The starting design was a 115-residue nanobody (VHH) directed at a gluconate 2-dehydrogenase subunit 3 family protein from Bacteroidota. All structures and binding effects described here are computational predictions, not experimental measurements.

Target sequence: MNRRDALKGLGLTLGYSIATSSVMSLLQSCKTEAKLWTPKFLSIDEGIVVKNLIDIILPKTKTIPGALDLNIPEFIDLFINTSYNEKEQKKFKKRIATVINALNIPEEGVSALQHNAYDALLAKYLKIPKQQRLIYEKEKDKSNTDAIIYKTLTDLRDTSVWAFRNSEQIGEHVLAYDPIPGVQIGCAPLEETTKGKSWSL

Starting nanobody: EVQLVESGGGLVQTGDSLRLSCAASGSISIMSIMAWFRQAPGKQRELVARVLGKVFIGYADFAKVRFTISRDTAKQTVYLQMSSLRPEDTAVYYCAVDSPSGDYWGQGTQVTVSS

Backbone model:
């Protein structure tokens, strides 16, 4: 509730102004077209992995847009590029490299990795009993691979959920500031963005 | 576990400047919104300024010219530099964070601007 309260006010209307009201009678839903994405911070391969993981975490449903419809992978990449310092960027690169190594990328490259490999990784670390979750969270060895993967995947999930709830503000102030070619902005549900106190101006 | 502590409020005269600070204890993601709100006597709490990360800043119309928000992510601290203060700026100023781990509010710091 408190996050939704923070979204009330300006976020929804500004997110939809990009699609313009003049074309709203022609729009059925958010259009999903495959576009090549050249990340600003991530490598192309890292971008593919992050995008596939996030798509499984917050998929599109019949009634609700998914994380890819809201350009959440592109937002995460742009945000790290503009707001993380070099030390923080290197730390993120090490964490994502650990995740990628756990995926056992085929010799043909990341594009050949199947959806079920991403799903299996997410299930292995995110569909675990509370007792195991507490063990990873309390892990003191900073080089423990399983704990690194767990924390990286939970951080991606938590960040994606947070970005979804803030999608109007993100579209308005981040993606509009440094537009990413071929992406659409502002398919957030109307009701979610009108609740609670406004953090938007 | 996150606690927000505001400082820098006080009694000042019209035309003076003040700098508010808000430091977070506990870990806050860089990927978060830190903000200043204010509440004058008998009025609703209103957003003054916010920053997403380091650089994505927004201001209320009344704050655009006279106030500056900034954030030090390494110190987990947000600042509000207020200049050319007016009696209508008299309020309790609250620090707030919207982050992946939760929403947090400070206790507030009183700013009183005398004529």
């Amino acid at each position: 509730m408190n996050r939704r309260d923070a979204l009330k006010g300006l976020g929804l209307t500004l997110g939809y102004s990009i699609a313009t009201s003049s074309v709203m009678s022609l729009l059925q839903s958010c259009k999903t077209e495959a576009k090549l994405w050249t990340p600003k911070f991530l490598s192309i391969d890292e971008g593919i992995v992050v995008k596939n993981l996030i798509d499984i975490i917050l998929p599109k449903t019949k009634t609700i847009p998914g994380a890819l419809d809201l350009n959440i992978p592109e937002f995460i990449d742009l945000f790290i590029n503009t707001s993380y310092n070099e030390k923080e960027q290197k730390k993120f690169k090490k964490r994502i490299a650990t995740v990628i190594n756990a995926l056992n990328i085929p010799e043909e490259g990341v594009s050949a990795l199947q959806h079920n490999a991403y799903d299996a990784l997410l299930a292995k670390y995110l569909k675990i009993p509370k007792q195991q979750r507490l063990i990873y969270e309390k892990e003191k060895d900073k080089s423990n691979t399983d704990a690194i993967i767990y924390k990286t995947l939970t951080d991606l999930r938590d960040t994606s959920v947070w970005a979804f709830r803030n999608s109007e503000q993100i579209g308005e102030h981040v993606l509009a500031y440094d537009p990413i070619p071929g992406v659409q902005i502002g398919c957030a549900p109307l009701e979610e963005t009108t609740k609670g106190k406004s953090w938007s101006l | 576990e996150v606690q927000l502590v505001e400082s820098g409020g006080g009694l000042v005269q019209t035309g003076d400047s003040l700098r508010l600070s808000c430091a977070a204890s506990g870990s806050i993601s860089i990927m978060s919104i830190m903000a200043w709100f204010r509440q004058a006597p008998g009025k609703q709490r209103e957003l003054v300024a916010r920053v997403l990360g380091k650089v994505f800043i927004g201001y209320a119309d009344f704050a655009k010219v006279r106030f500056t928000i900034s954030r030090d992510t390494a110190k987990q601290t947000v600042y509000l530099q207020m200049s050319s203060l007016r009696p209508e700026d008299t309020a309790v100023y609250y620090c707030a964070v919207d982050s992946p781990s939760g929403d947090y509010w400070g206790q507030g710091t009183q700013v009183t601007v005398s004529s």

Residues are numbered sequentially along each chain, not by an antibody scheme. The nanobody sat on a largely helical surface, with Met31, Leu52 and Pro100 gathered around the target's Trp162; Met31 and Leu52 also met target Phe79. Binder Asp98 hydrogen-bonded to Trp162, and Arg50 to target His173, while Ala35, Phe37 and Leu47 rested against the target's C-terminal end. Each variant was built on the current lead and compared with it.

## Variant 1: Asp103Trp

Asp103, in CDR3, had no stable contact with the target. The Asp103Trp variant was predicted to bind about as well as the starting design and was not kept. The pose shifted and binder Leu52 gained target Phe75, but the tryptophan found no lasting partner, suggesting that this position lay outside the interface.

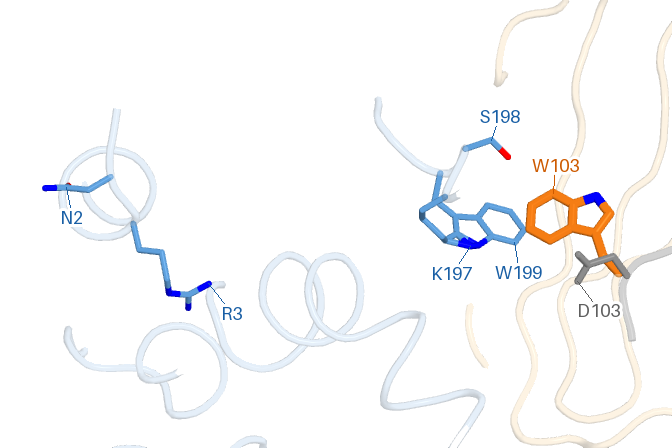
Asp103Trp near target Lys197, Ser198 and Trp199, with the old side chain in gray, the new in orange and target residues in blue. Throughout, dashed lines are the polar contacts of just the one model drawn; the text counts only contacts that most of the models share.

## Variant 2: Ser32Thr+Gly53Arg

Ser32 in CDR1 grazed target Phe79 and Trp162, and Gly53 in CDR2 grazed Phe79 and Ser83. Modelling indicated a much weaker interface, and the pair was discarded. No reliable pose emerged. Larger side chains may have crowded these positions, although this variant could not separate the two mutations.

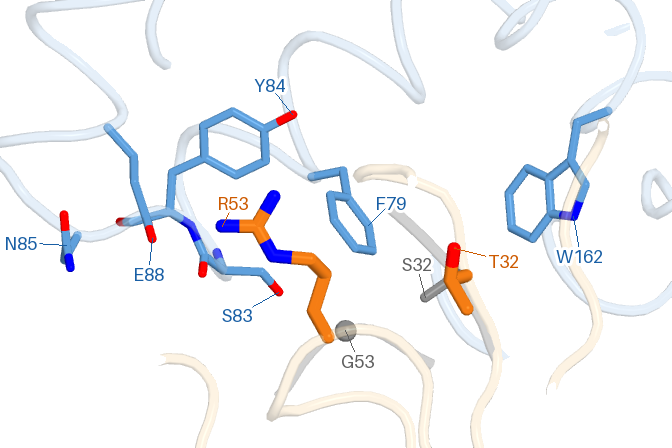
Ser32Thr+Gly53Arg laid onto the earlier pose, near target Phe79, Ser83 and Trp162.

## Variant 3: Ile30Val

Ile30 in CDR1 lay against target Tyr84 and Glu88. With valine introduced, predicted affinity held steady, and the lead was unchanged. Valine kept Tyr84 and met Phe79 and Ser83 in place of Glu88, so a slightly smaller branched side chain apparently served equally well.

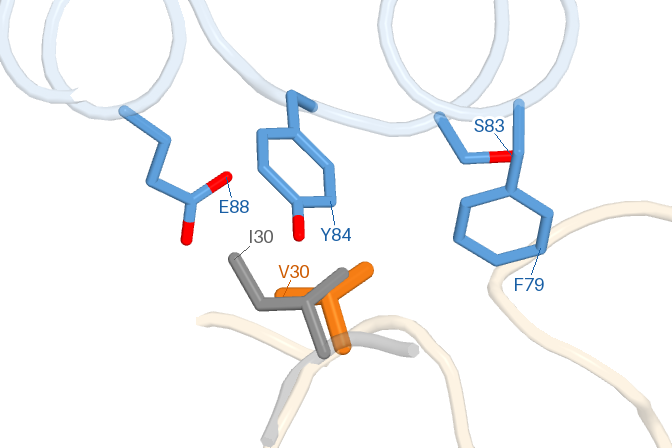
Ile30Val beside target Phe79, Ser83, Tyr84 and Glu88.

## Variant 4: Ile33Val

Ile33 in CDR1 contacted target Trp162 and Trp199. For Ile33Val, computed binding was much like that of the current lead, which stayed in place. In a shifted pose, valine kept Trp162 and exchanged Trp199 for Ser200 and Leu201. Binder Leu52 also reached Leu201, and Asp98 hydrogen-bonded to Ser200. Contacts with the target's tail seemed interchangeable at little cost.

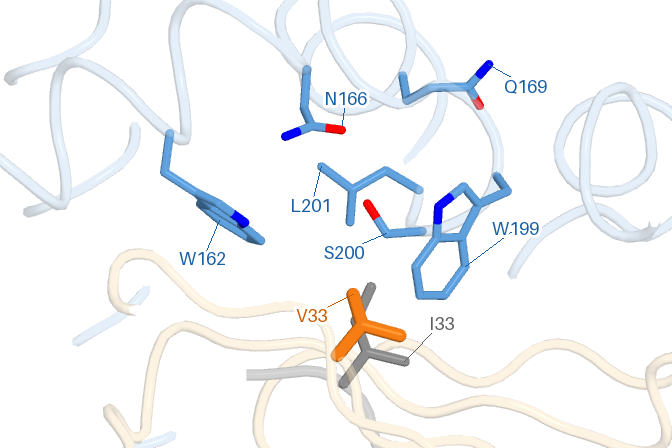
Ile33Val with target Trp162, Trp199, Ser200 and Leu201.

## Variant 5: Gly58Asn

Gly58 in CDR2 only brushed target Leu201. The Gly58Asn variant was expected to be about equally able to bind and was not adopted. The pose moved, asparagine hydrogen-bonded to target Gln169 and His173, and binder Phe56 gained His173. The new bonds may merely have repaid the cost of taking polar groups out of water.

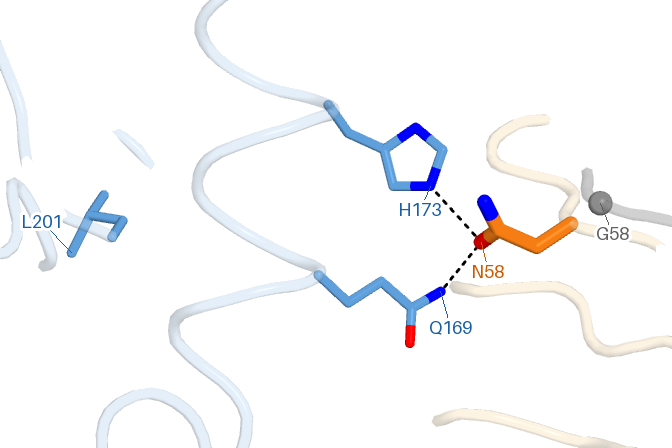
Gly58Asn with target Gln169, His173 and Leu201.

## Variant 6: Lys54Arg

Lys54 in CDR2 rested on target Ser83 and hydrogen-bonded to its backbone. The model predicted that Lys54Arg strengthened the interface, and this variant became the current lead. With the pose adjusted, arginine kept the backbone bond and added a salt bridge to target Glu88. Its broad guanidinium group probably engaged both partners more readily than lysine's single amine could.

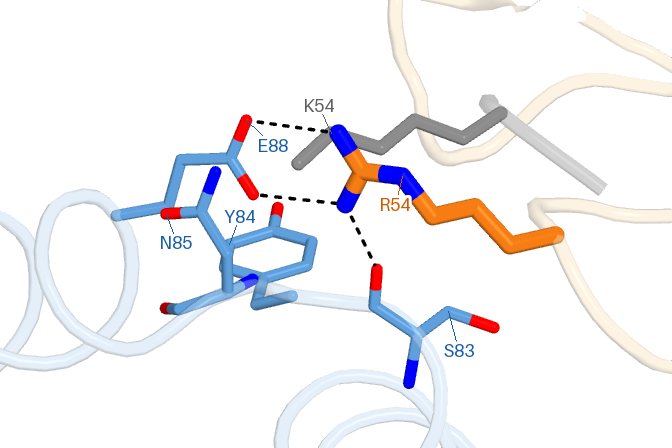
Lys54Arg beside target Ser83, Tyr84, Asn85 and Glu88.

## Variant 7: Leu52Tyr+Asp98Gly

Leu52 in CDR2 sat against target Phe79 and Trp162, while Asp98 in CDR3 now hydrogen-bonded to Trp162 and Asn166. With both mutations introduced, predicted affinity fell sharply, and neither was retained. The pose changed, tyrosine lay on target Ile170 and Val174 instead, and glycine hardly reached Trp162. Binder Leu47 and Arg50 lost target Leu201, and Phe56 lost Phe79. Disrupting both contacts with Trp162 plausibly explained the drop, but the share of each mutation was unresolved.

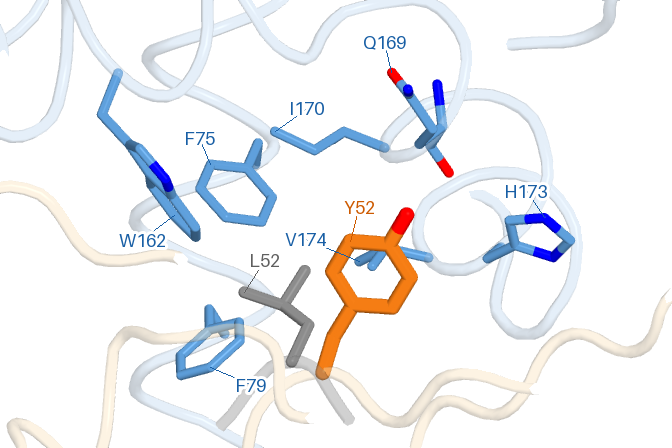
Leu52Tyr among target Phe79, Trp162, Ile170 and Val174.

## Variant 8: Ser32Thr

Ser32 made only glancing contact with target Trp162 in the current lead. For Ser32Thr alone, modelled binding was looser, and the mutation was dropped. Threonine touched Trp162 just as lightly, while binder Arg50 lost target Leu201. The contacts explained little; the added methyl group may have disturbed CDR1.

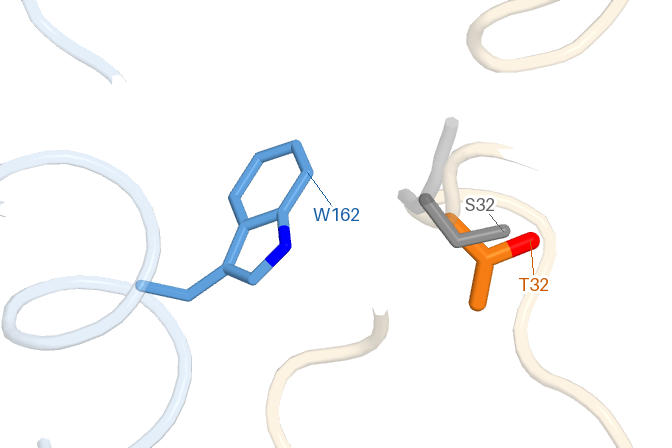
Ser32Thr next to target Trp162.

## Variant 9: Leu52Ser

Leu52 bridged the rings of target Phe79 and Trp162. The Leu52Ser variant was predicted to be far less able to bind and was set aside. Serine only skimmed those rings and Ser83. Binder Met31 also lost target Phe75, and Arg50 lost its hold on His173. Together with the displaced tyrosine of variant 7, this suggested that the site needed a medium-sized aliphatic side chain.

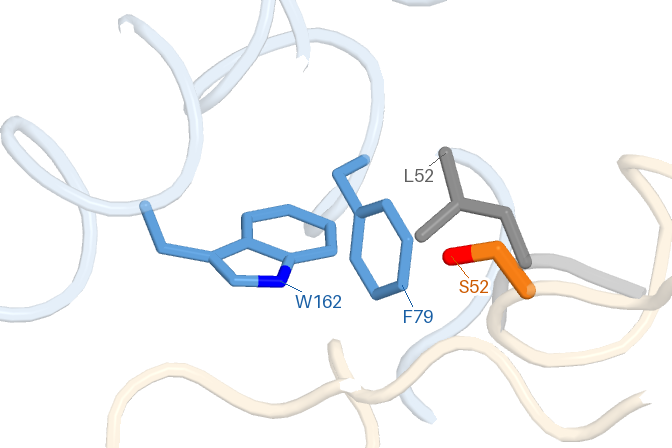
Leu52Ser near target Phe79 and Trp162, with the old binder laid onto the new pose.

## Variant 10: Ile30Trp+Ile33Leu

Ile30 contacted target Phe79, Tyr84 and Glu88, and Ile33 contacted Trp162. Modelling pointed to a greatly weakened interface, so the lead stood. The variant could not be placed on the target with confidence. Both positions had tolerated valine, so the bulk of tryptophan or the loss of β-branching may have been responsible, though neither mutation was tested alone.

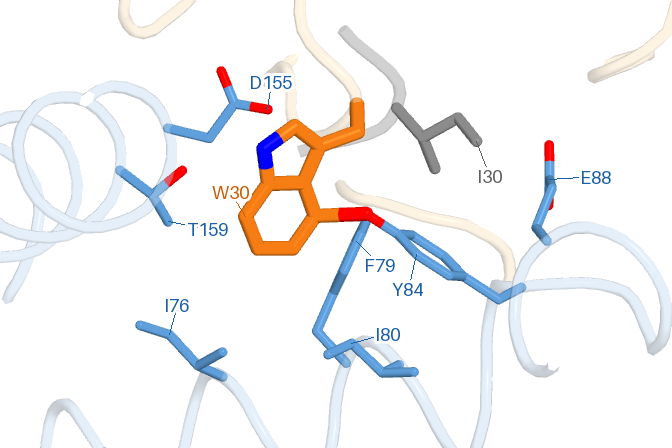
Ile30Trp with target Phe79, Ile80, Tyr84 and Glu88.

## Variant 11: Ser99Asp

Ser99 in CDR3 lightly touched target Trp162 and Arg165. With aspartate introduced, computed affinity fell, and the mutation was not carried forward. Contacts stayed marginal, and no salt bridge to Arg165 appeared. An unpaired charge next to binder Asp98 may have been unfavorable, but the contacts gave no clear cause.

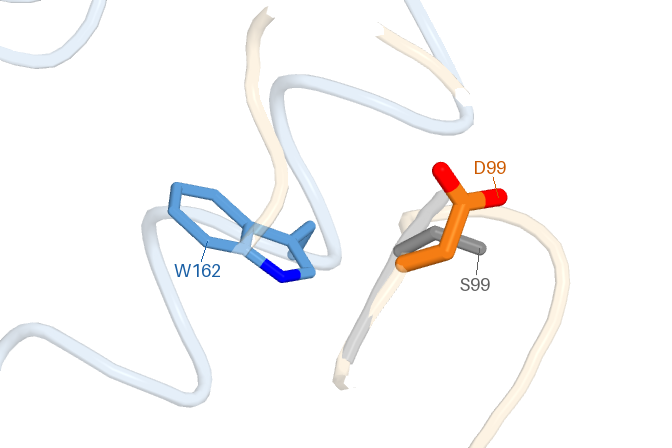
Ser99Asp next to target Trp162.

## Variant 12: Ser32Asp

Ser32 lay at the margin of target Trp162. For Ser32Asp, predicted binding was far looser, and the current lead was kept. No dependable pose was found. As threonine had also fared poorly, the position probably had little room beyond serine, with a charge beside the aromatic ring adding to the penalty.

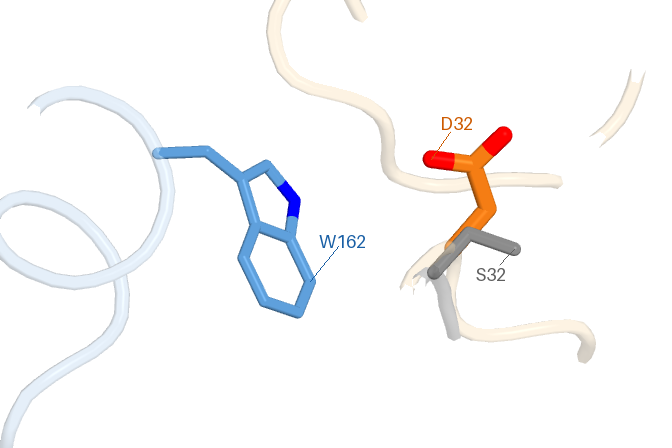
Ser32Asp laid onto the earlier pose beside target Trp162.

## Variant 13: Met31Val+Asp98Ser

Met31 in CDR1 contacted target Phe75, Phe79, Thr159 and Trp162, and Asp98 hydrogen-bonded to Trp162 and Asn166. The double variant was predicted to be better able to bind and became the current lead. Valine lay against Phe79, Tyr84 and Trp162, while serine kept a hydrogen bond to Trp162 and touched target Leu10. Binder Ile30 lost target Glu88, and Leu47 and Arg50 lost Leu201. A less flexible side chain among the rings, or removal of a charge beside Trp162, could have helped; neither mutation could be credited separately.

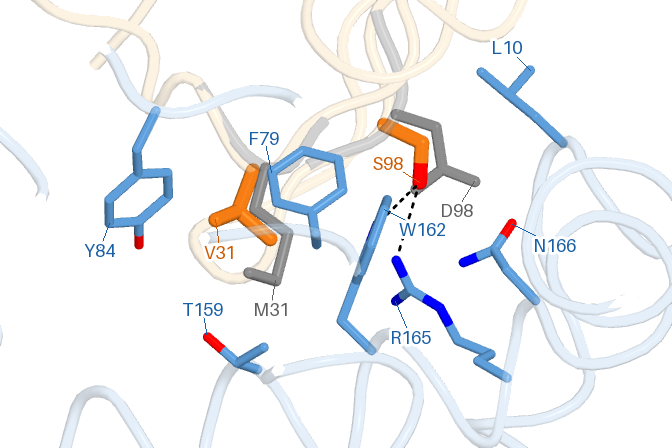
Met31Val+Asp98Ser with target Leu10, Phe79, Tyr84, Trp162 and Asn166.

## Variant 14: Pro100Ile

Pro100 in CDR3 nestled against target Asp158, Thr159 and Trp162. According to the model, Pro100Ile weakened the interface, and it was not kept. In an altered pose, isoleucine retained Asp158 and Trp162 but not Thr159, and binder Val31 lost target Tyr84. Hydrophobicity alone apparently could not replace proline's compact ring and backbone restraint.

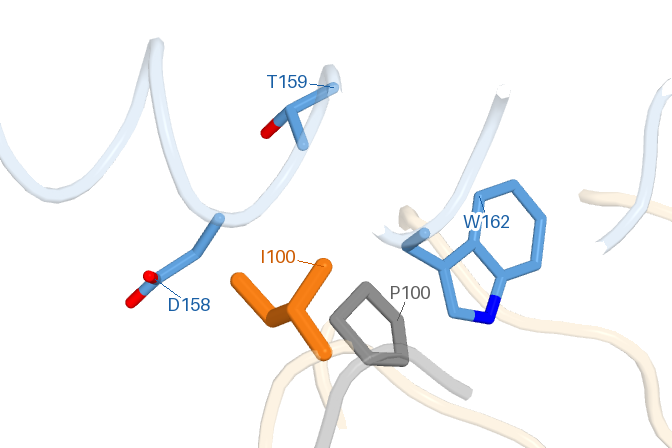
Pro100Ile against target Asp158, Thr159 and Trp162.

## Variant 15: Pro100Glu

The same proline, on target Asp158, Thr159 and Trp162, was next replaced by glutamate. Predicted affinity fell steeply, and proline was retained. The pose shifted and binder Ile30 gained target Phe79, but glutamate touched only Asp158. Like-charge repulsion and lost packing on Trp162 probably compounded the loss of the proline ring.

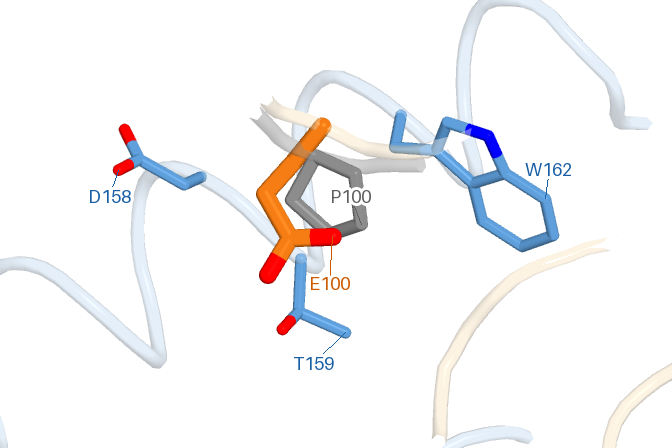
Pro100Glu with target Asp158, Thr159 and Trp162.

## Variant 16: Phe56Gln

Phe56 in CDR2 lay on target Val174 and Tyr177. For Phe56Gln, computed binding was tighter, and the variant became the current lead. The pose shifted, with glutamine hydrogen-bonding to target Thr82 and resting on His173, while binder Val55 gained contact with Thr82. An amide seemingly suited this polar rim and let CDR2 settle against it.

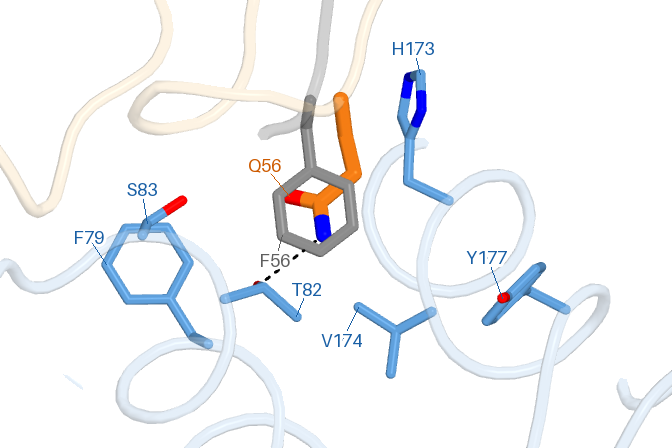
Phe56Gln among target Thr82, His173, Val174 and Tyr177.

## The resulting design

The best design overall carried Met31Val+Lys54Arg+Phe56Gln+Asp98Ser. It was predicted to bind far better than the starting nanobody, with a confidently modelled interface.

Final nanobody: EVQLVESGGGLVQTGDSLRLSCAASGSISIVSIMAWFRQAPGKQRELVARVLGRVQIGYADFAKVRFTISRDTAKQTVYLQMSSLRPEDTAVYYCAVSSPSGDYWGQGTQVTVSS

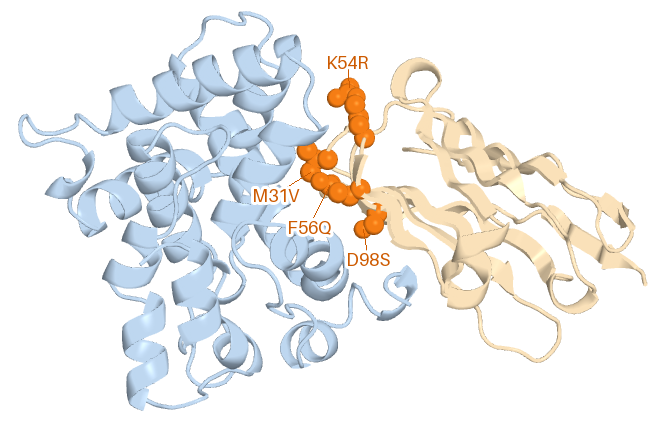
The final complex, with the target in pale blue, the binder in pale orange and side chains that differ from the start as orange spheres.

## What the target favors

The predictions favored compact nonpolar side chains around the target's aromatic patch of Phe79, Tyr84 and Trp162. Binder Val31 and Leu52 covered its center, flanked by isoleucine or valine at positions 30 and 33. Pro100 fitted against target Asp158, Thr159 and Trp162, and Ser98 supplied an uncharged hydrogen bond to Trp162.

At the rim, the models favored polar residues with specific partners: binder Arg54 with the target's Ser83 backbone and Glu88, and Gln56 with Thr82. Binder Arg50, never varied, paired with target Glu172 and His173. Close contact with target Trp199 and Leu201 appeared dispensable.

The predictions argued against enlarging binder Ser32, shrinking Leu52 to serine, replacing Pro100, or placing acidic residues at positions 32, 99 and 100. Bulky residues at 30, 52 and 53 were also suspect, although each was tried only alongside another mutation.